The target is translation initiation factor eIF4E from Cyanidiaceae: MTGDQGSNETEQEKSVHPLQFSWTFWYDMPRGIKPSQENWSNNVKAFAEIDSVEKFWAVINNIVEPSRLPPGSNLHVFKQGIRPEWEDAMNEAGGKWVVTLPKKELARIDEFWLNSLIAILGEHFEAKASDDICGFVVSVRRDKGRLALWNKSALREDLRRSIGKRWREVLCERGLPRDLELEYMVHKDAMAYDRSYVGKALDRL

The starting binder is a nanobody, numbered sequentially along its chain: QVQLVESGGGLVQVGGSLRLSCVVSGSTFRRDTVGWYRQAPGKRREMVADISGFGTTNYAGSVKGRFTISRDNAKKTSYLQMNNVKPEDTGVYYCRLSGLVTYWGQGTQVTVSS

Folding the sequences together gives this model.
Amino acid sequence: MTGDQGSNETEQEKSVHPLQFSWTFWYDMPRGIKPSQENWSNNVKAFAEIDSVEKFWAVINNIVEPSRLPPGSNLHVFKQGIRPEWEDAMNEAGGKWVVTLPKKELARIDEFWLNSLIAILGEHFEAKASDDICGFVVSVRRDKGRLALWNKSALREDLRRSIGKRWREVLCERGLPRDLELEYMVHKDAMAYDRSYVGKALDRL
Amino acid sequence: QVQLVESGGGLVQVGGSLRLSCVVSGSTFRRDTVGWYRQAPGKRREMVADISGFGTTNYAGSVKGRFTISRDNAKKTSYLQMNNVKPEDTGVYYCRLSGLVTYWGQGTQVTVSS
Repeated sequence: MTGDQGSNETEQEKSVHPLQFSWTFWYDMPRGIKPSQENWSNNVKAFAEIDSVEKFWAVINNIVEPSRLPPGSNLHVFKQGIRPEWEDAMNEAGGKWVVTLPKKELARIDEFWLNSLIAILGEHFEAKASDDICGFVVSVRRDKGRLALWNKSALREDLRRSIGKRWREVLCERGLPRDLELEYMVHKDAMAYDRSYVGKALDRL
Repeated sequence: QVQLVESGGGLVQVGGSLRLSCVVSGSTFRRDTVGWYRQAPGKRREMVADISGFGTTNYAGSVKGRFTISRDNAKKTSYLQMNNVKPEDTGVYYCRLSGLVTYWGQGTQVTVSS
């Protein structure tokens, strides 16, 4: 009889609250070279995997928040097994809801980011919508920020709009200006011209 | 292990004031959104106010200007200051902790006497 029975029971009961899915955190900062080149692993780095509330907070409490990241940084949180790139099989037919924060809203990027993560990882979406979510990206630039919520079924209007409407509610509850629109971008349309093409939004909310 | 305990409910006269408290145990509390919902008999539970871990507040239109939500992260407590109460404010007030897991308290009755 070691200390296993007491310590293990206490740790299991007090310290572990499982998430519905496992998630991987990734970081990158593009250097002007397209990420599709042979040095992919050097440009985008997975740095944490979580499957519990406790692990989530262990990561969040020990990373640099978006507002303090160097301009050019991207921080990705994707379901385990899905890479944060459109070429992943789970992303290929998908798209993303995007909100662009102008410079005056950048002071609020950490709150929008964290509350969005909590809603996504905490299953604050309808079950079918939550199953369709792939990941979430914050992009930090000098004069703006972007938040992007990726899903795998771009042409499923019911799922796309369920995700977008709920996400807009989350953002607006935290004070997103009502004149900032969410725009839905299909990954394949963005790739119509050399992956640098920013196509017309399929949907707006 | 996460528990939310509401207190401060009771009988209050129209135009009066009441302060509700919600003490949270078993959670870090610091980063989660905490809020107050209410339910009158025969009606749906509705949001009254919430406050994020960043201090950002949101109020239902029917209570804006009369109610104030606050939080004390050191005490893991949320407060709802209810001023100038009206008969339509009568109901059971529930504390909600909205994080990766959502938790509800058992509720505290507020009755506004006319």

All structures and binding effects described here are predictions; none has been measured.

What happens when the nanobody receives F54W in CDR2 and G99E in CDR3? Predicted affinity decreases sharply, and the starting sequence remains the working design. Its Phe54 rests against the target's Asp110, Glu111 and Leu114, and its Gly99 backbone hydrogen-bonds to the target's His124. The variant cannot be placed reliably. Added bulk at either site could be responsible, as could the new charge.

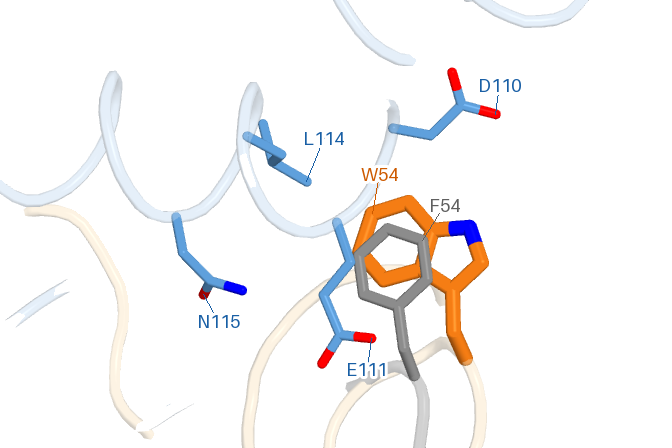
F54W beside target Asp110, Glu111, Leu114 and Asn115, with the old side chain gray, the new one orange and target residues blue. In every panel, a dashed line is a polar contact in that particular model; the text goes by what most predictions agree on, which may be fewer bonds.

How does S52D in CDR2 fare? It brings a large increase in predicted affinity and joins the working design. The binder's Ser52 hydrogen-bonds to target Glu111 and touches Arg174. Aspartate instead forms a salt bridge with that arginine and a hydrogen bond to target Asn115. These gains apparently outweigh the cost of putting a negative charge close to Glu111.

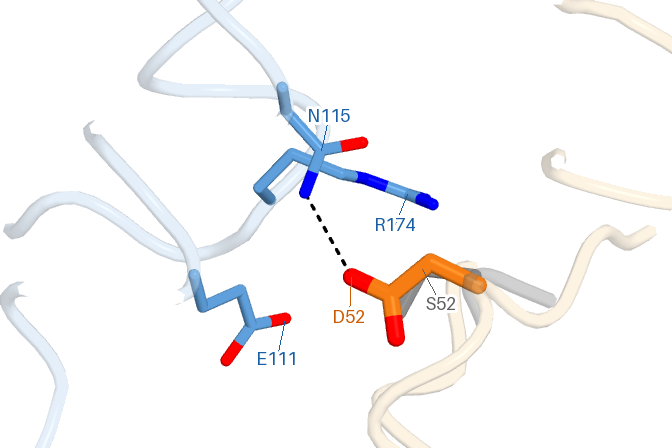
S52D with the target's Glu111, Asn115 and Arg174.

What if D32A in CDR1 is paired with D52S? Predicted affinity decreases, so neither is kept. Binder residue 32 only grazes target Trp57 in either form, while serine at 52 gives up the bonds to target Arg174 and Asn115. Elsewhere, the binder's Arg31 trades a hydrogen bond to target Asn61 for a salt bridge with Glu65, and its Gly99 releases target His124. New contacts from binder Thr28 to target Trp57 and from binder Asn58 to the target's Glu173 backbone do not compensate. Undoing the previous step probably explains much of the loss.

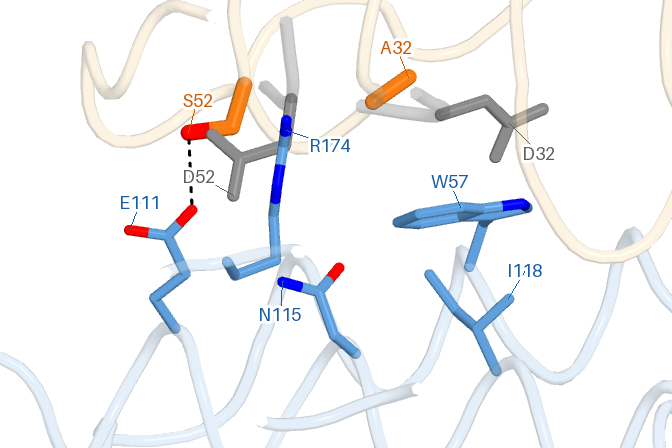
D52S and D32A with target Trp57, Glu111, Asn115, Ile118 and Arg174.

What does T102V in CDR3 do? Predicted affinity drops steeply, and threonine stays. The replacement exchanges a hydroxyl for a methyl group, but neither side chain holds a steady contact with the target, so the contacts leave this result unexplained.

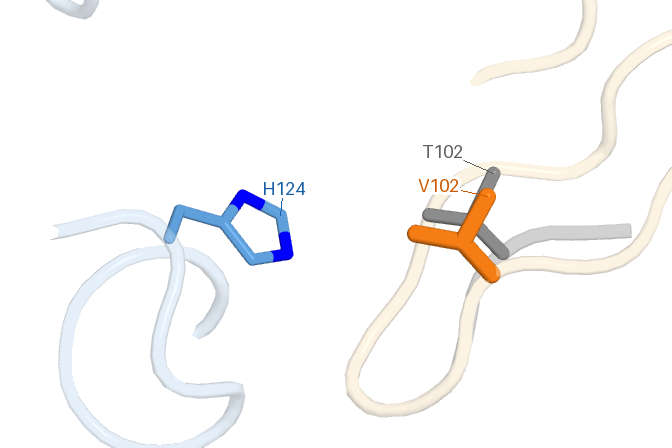
T102V and the target's His124.

And L100V, in the same loop? The decrease in predicted affinity is large, and the working design keeps Leu100. This leucine sits among the target's Leu19, Val53, Phe56, Ile118 and Leu121, whereas the valine variant has no dependable pose. Valine is also hydrophobic, but it is shorter and branches nearer the backbone, so it probably fills this pocket poorly.

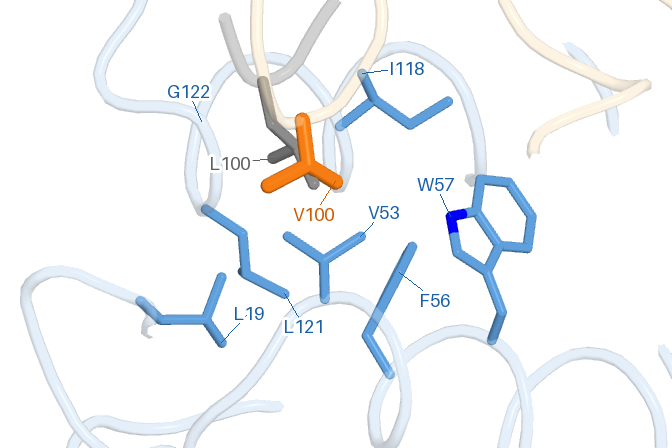
L100V amid target residues including Leu19, Val53, Phe56, Ile118 and Leu121.

What follows from D32I in CDR1? Predicted affinity increases, and the replacement is carried forward. Where aspartate only brushes the target's Trp57, isoleucine packs against it, and a nonpolar side chain plausibly suits the indole ring better. The binder also gains contacts from its Arg31 to target Leu114 and from its Leu100 to target Gly122.

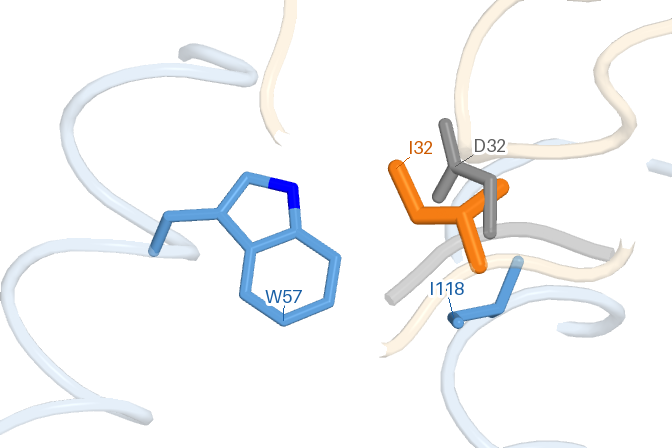
D32I next to target Trp57 and Ile118.

How does the design respond to R31I, one position earlier? Its predicted affinity falls a long way, so arginine remains. The binder's Arg31 lies against target Trp57 and Leu114, and with isoleucine no convincing complex emerges. A short, branched side chain may be unable to span that surface.

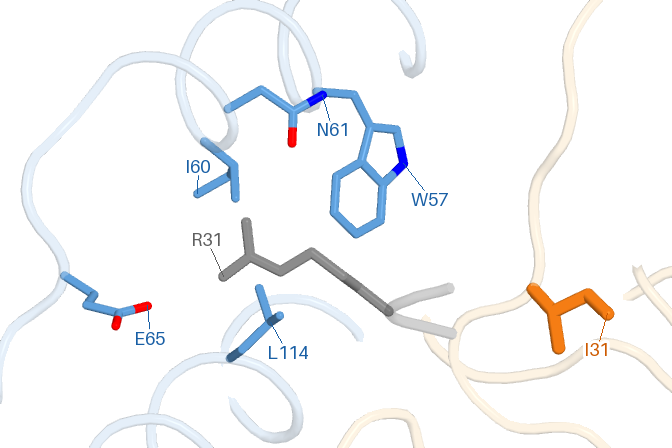
R31I, laid onto the earlier design's pose, with target Trp57, Ile60, Asn61, Glu65 and Leu114.

What is the effect of L100R in CDR3? Predicted affinity decreases greatly, and the replacement is dropped. The binder's Leu100 occupies the hydrophobic pocket around target Phe56, Ile118 and Leu121. The variant's placement is uncertain, but burying a long, charged side chain there would probably be costly.

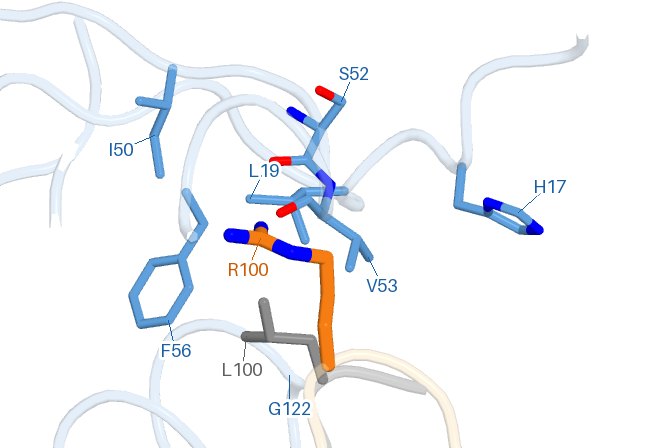
L100R, overlaid on the earlier design's pose, with target residues including His17, Leu19, Val53 and Phe56.

What comes of combining R31M in CDR1 with N58Y in CDR2? The pair lowers predicted affinity substantially and is set aside. In the working design, Arg31 leans on target Trp57 and Leu114, while Asn58 hardly reaches target Glu173 and Arg174. With two replacements and no trustworthy model of the new complex, the loss cannot be assigned to either one.

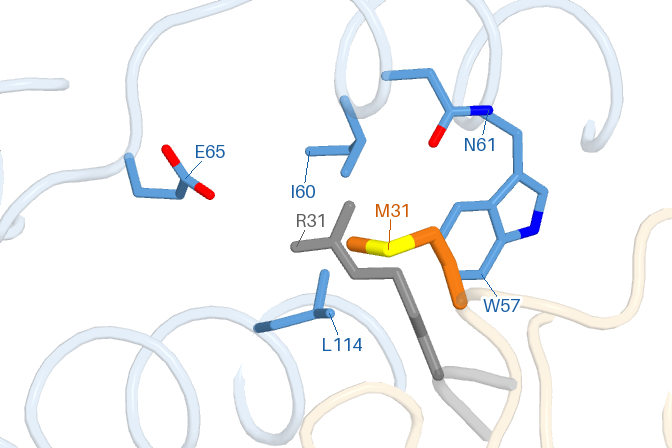
R31M with target Trp57, Ile60, Asn61, Glu65 and Leu114.

How about T56R in CDR2 together with L100P in CDR3? Predicted affinity decreases heavily, leaving the working design as it is. The binder's Thr56 hydrogen-bonds to target Arg108 and Glu111 and touches Arg174, so an arginine here might meet repulsion. Proline at binder position 100 would constrain the loop and remove leucine's reach into the pocket. Either could explain why the variant finds no clear pose.

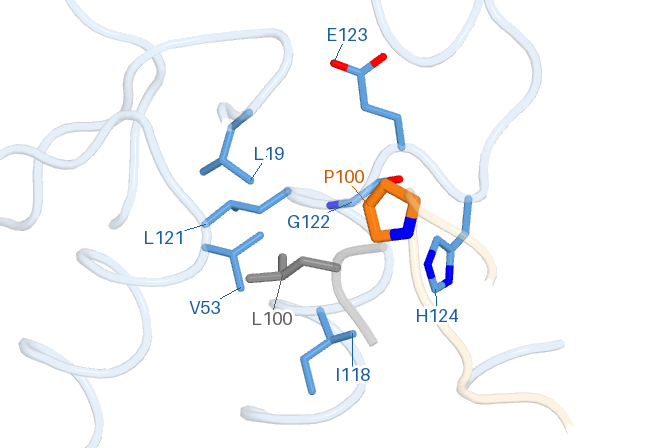
L100P, laid onto the earlier design's pose, with target residues including Leu19, Val53, Ile118 and Leu121.

Does N58G in CDR2 make a difference? It causes a large decrease in predicted affinity and is not retained. The binder's Asn58 only skims target Glu173 and Arg174, yet the glycine variant cannot be positioned with confidence. Such light contacts do not explain the loss, though glycine might loosen the local backbone.

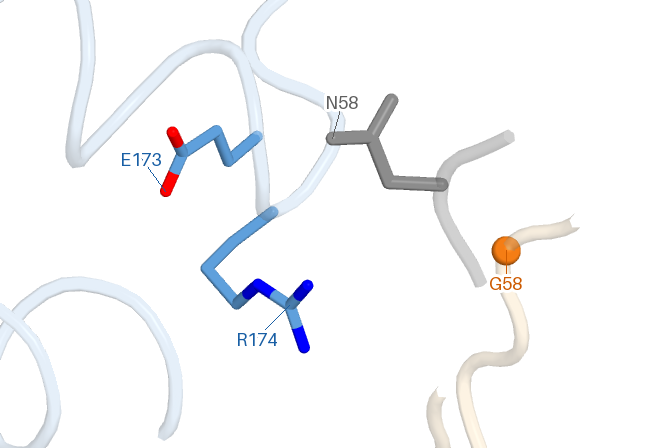
N58G near the target's Glu173 and Arg174.

What do F54N in CDR2 and G99T in CDR3 do together? Predicted affinity is much lower, and both are discarded. No reliable pose results. Asparagine would remove the binder's aromatic ring from target Asp110, Glu111 and Leu114, and threonine might disturb the backbone hydrogen bond to target His124. As in the first step, the two effects cannot be separated.

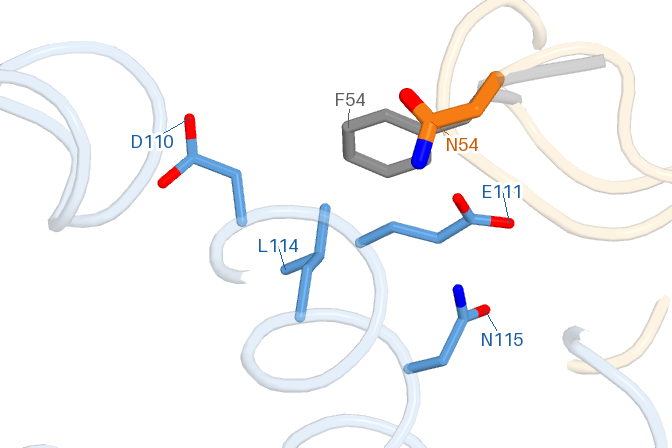
F54N, overlaid on the earlier design's pose, with target Asp110, Glu111, Leu114 and Asn115.

Where does Y103S, at the end of CDR3, lead? It leads to a steep decrease in predicted affinity, so tyrosine stays. The binder's Tyr103 makes only glancing contact with target His17, too little to explain why the serine variant lacks a settled pose. The ring may instead support the shape of its own loop.

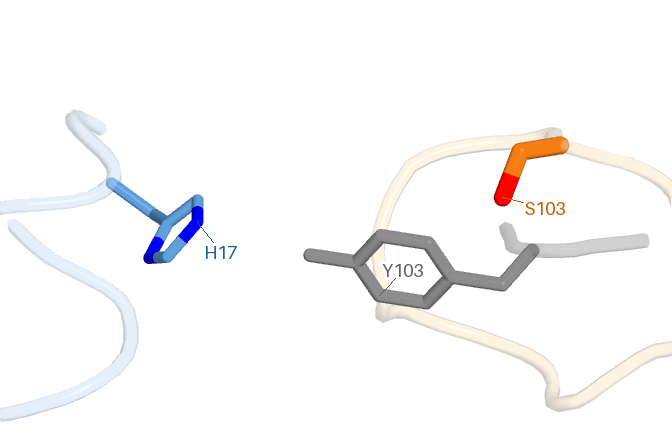
Y103S and the target's His17.

What happens with R31Y in CDR1 plus D52S in CDR2? Predicted affinity decreases, and the pair is not adopted. The binder's Tyr31 keeps contact with target Trp57 and Leu114 and adds Ile60, but its Ser52 again lacks the bonds to target Arg174 and Asn115. Binder Thr56 also loses its hold on target Arg108 and Arg174. New hydrogen bonds join binder Asn58 to the target's Glu173 backbone, and the binder's Leu100 backbone to target His124. Given the second step, losing aspartate is the likely cause, and tyrosine's own effect remains unknown.

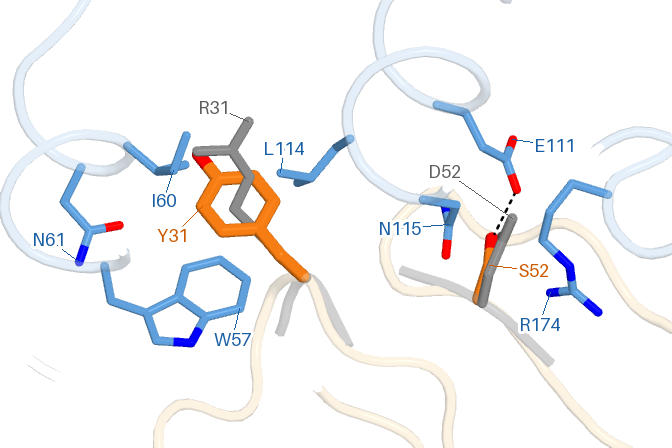
R31Y and D52S with target residues including Trp57, Ile60, Leu114, Asn115 and Arg174.

How does F54Y in CDR2 compare? Predicted affinity is essentially unchanged, and the working design retains phenylalanine. Both rings lie against the target's Asp110, Glu111 and Leu114, which suggests that the ring does the work and the hydroxyl adds little.

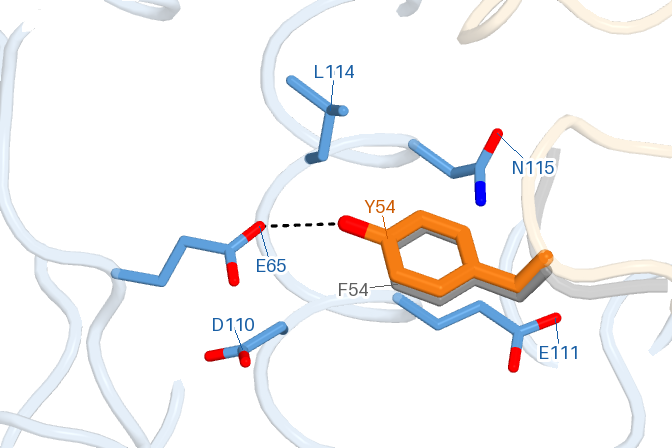
F54Y with target Glu65, Asp110, Glu111, Leu114 and Asn115.

What results when V101I and T102V enter CDR3 together? Predicted affinity increases, and both are kept. The binder's Val101 scarcely meets target Val53, whereas the larger Ile101 packs against both Val53 and His17. Binder Val102 settles against target His124, which threonine only brushes. Broader nonpolar contact is a plausible reason for the gain. T102V alone is strongly unfavorable in an earlier design, so its effect may depend on context, but V101I is never tried alone and neither can take sole credit.

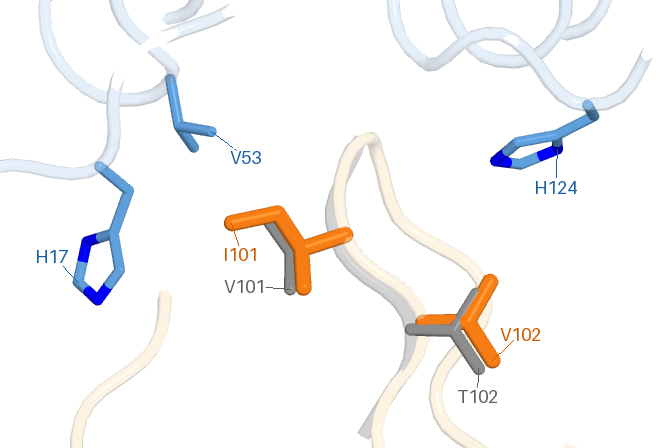
V101I and T102V with target His17, Val53 and His124.

The best design overall carries S52D, D32I, V101I and T102V, with a confidently modelled interface and far higher predicted affinity than the start: QVQLVESGGGLVQVGGSLRLSCVVSGSTFRRITVGWYRQAPGKRREMVADIDGFGTTNYAGSVKGRFTISRDNAKKTSYLQMNNVKPEDTGVYYCRLSGLIVYWGQGTQVTVSS

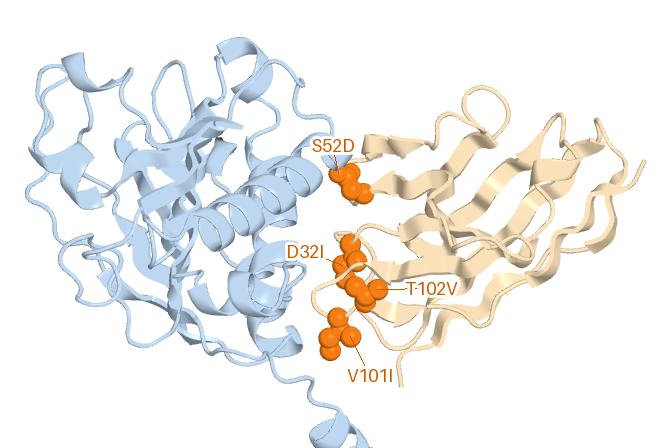
The whole final complex, with the target pale blue, the binder pale orange and the side chains that differ from the start as orange spheres.

Against this target, the predictions favor hydrophobic contacts from CDR3 and CDR1 alongside a polar network from CDR2. In the binder's CDR3, that means leucine at 100 for the pocket around target Phe56 and Ile118, the nonpolar pair Ile101 and Val102 beside it, and Gly99 with its backbone bond to target His124. In CDR1, they favor isoleucine at 32 against target Trp57 and a long side chain, arginine, at 31. In CDR2, the binder's Asp50 and Asp52 pair with target Arg174, its Thr56 hydrogen-bonds to target Glu111, and either phenylalanine or tyrosine at 54 covers target Leu114.

The predictions argue against a shorter or charged residue at binder position 100, isoleucine at 31 and a return to serine at 52. They also disfavor cutting back the binder's Asn58 or Tyr103, however little those side chains seem to touch the target.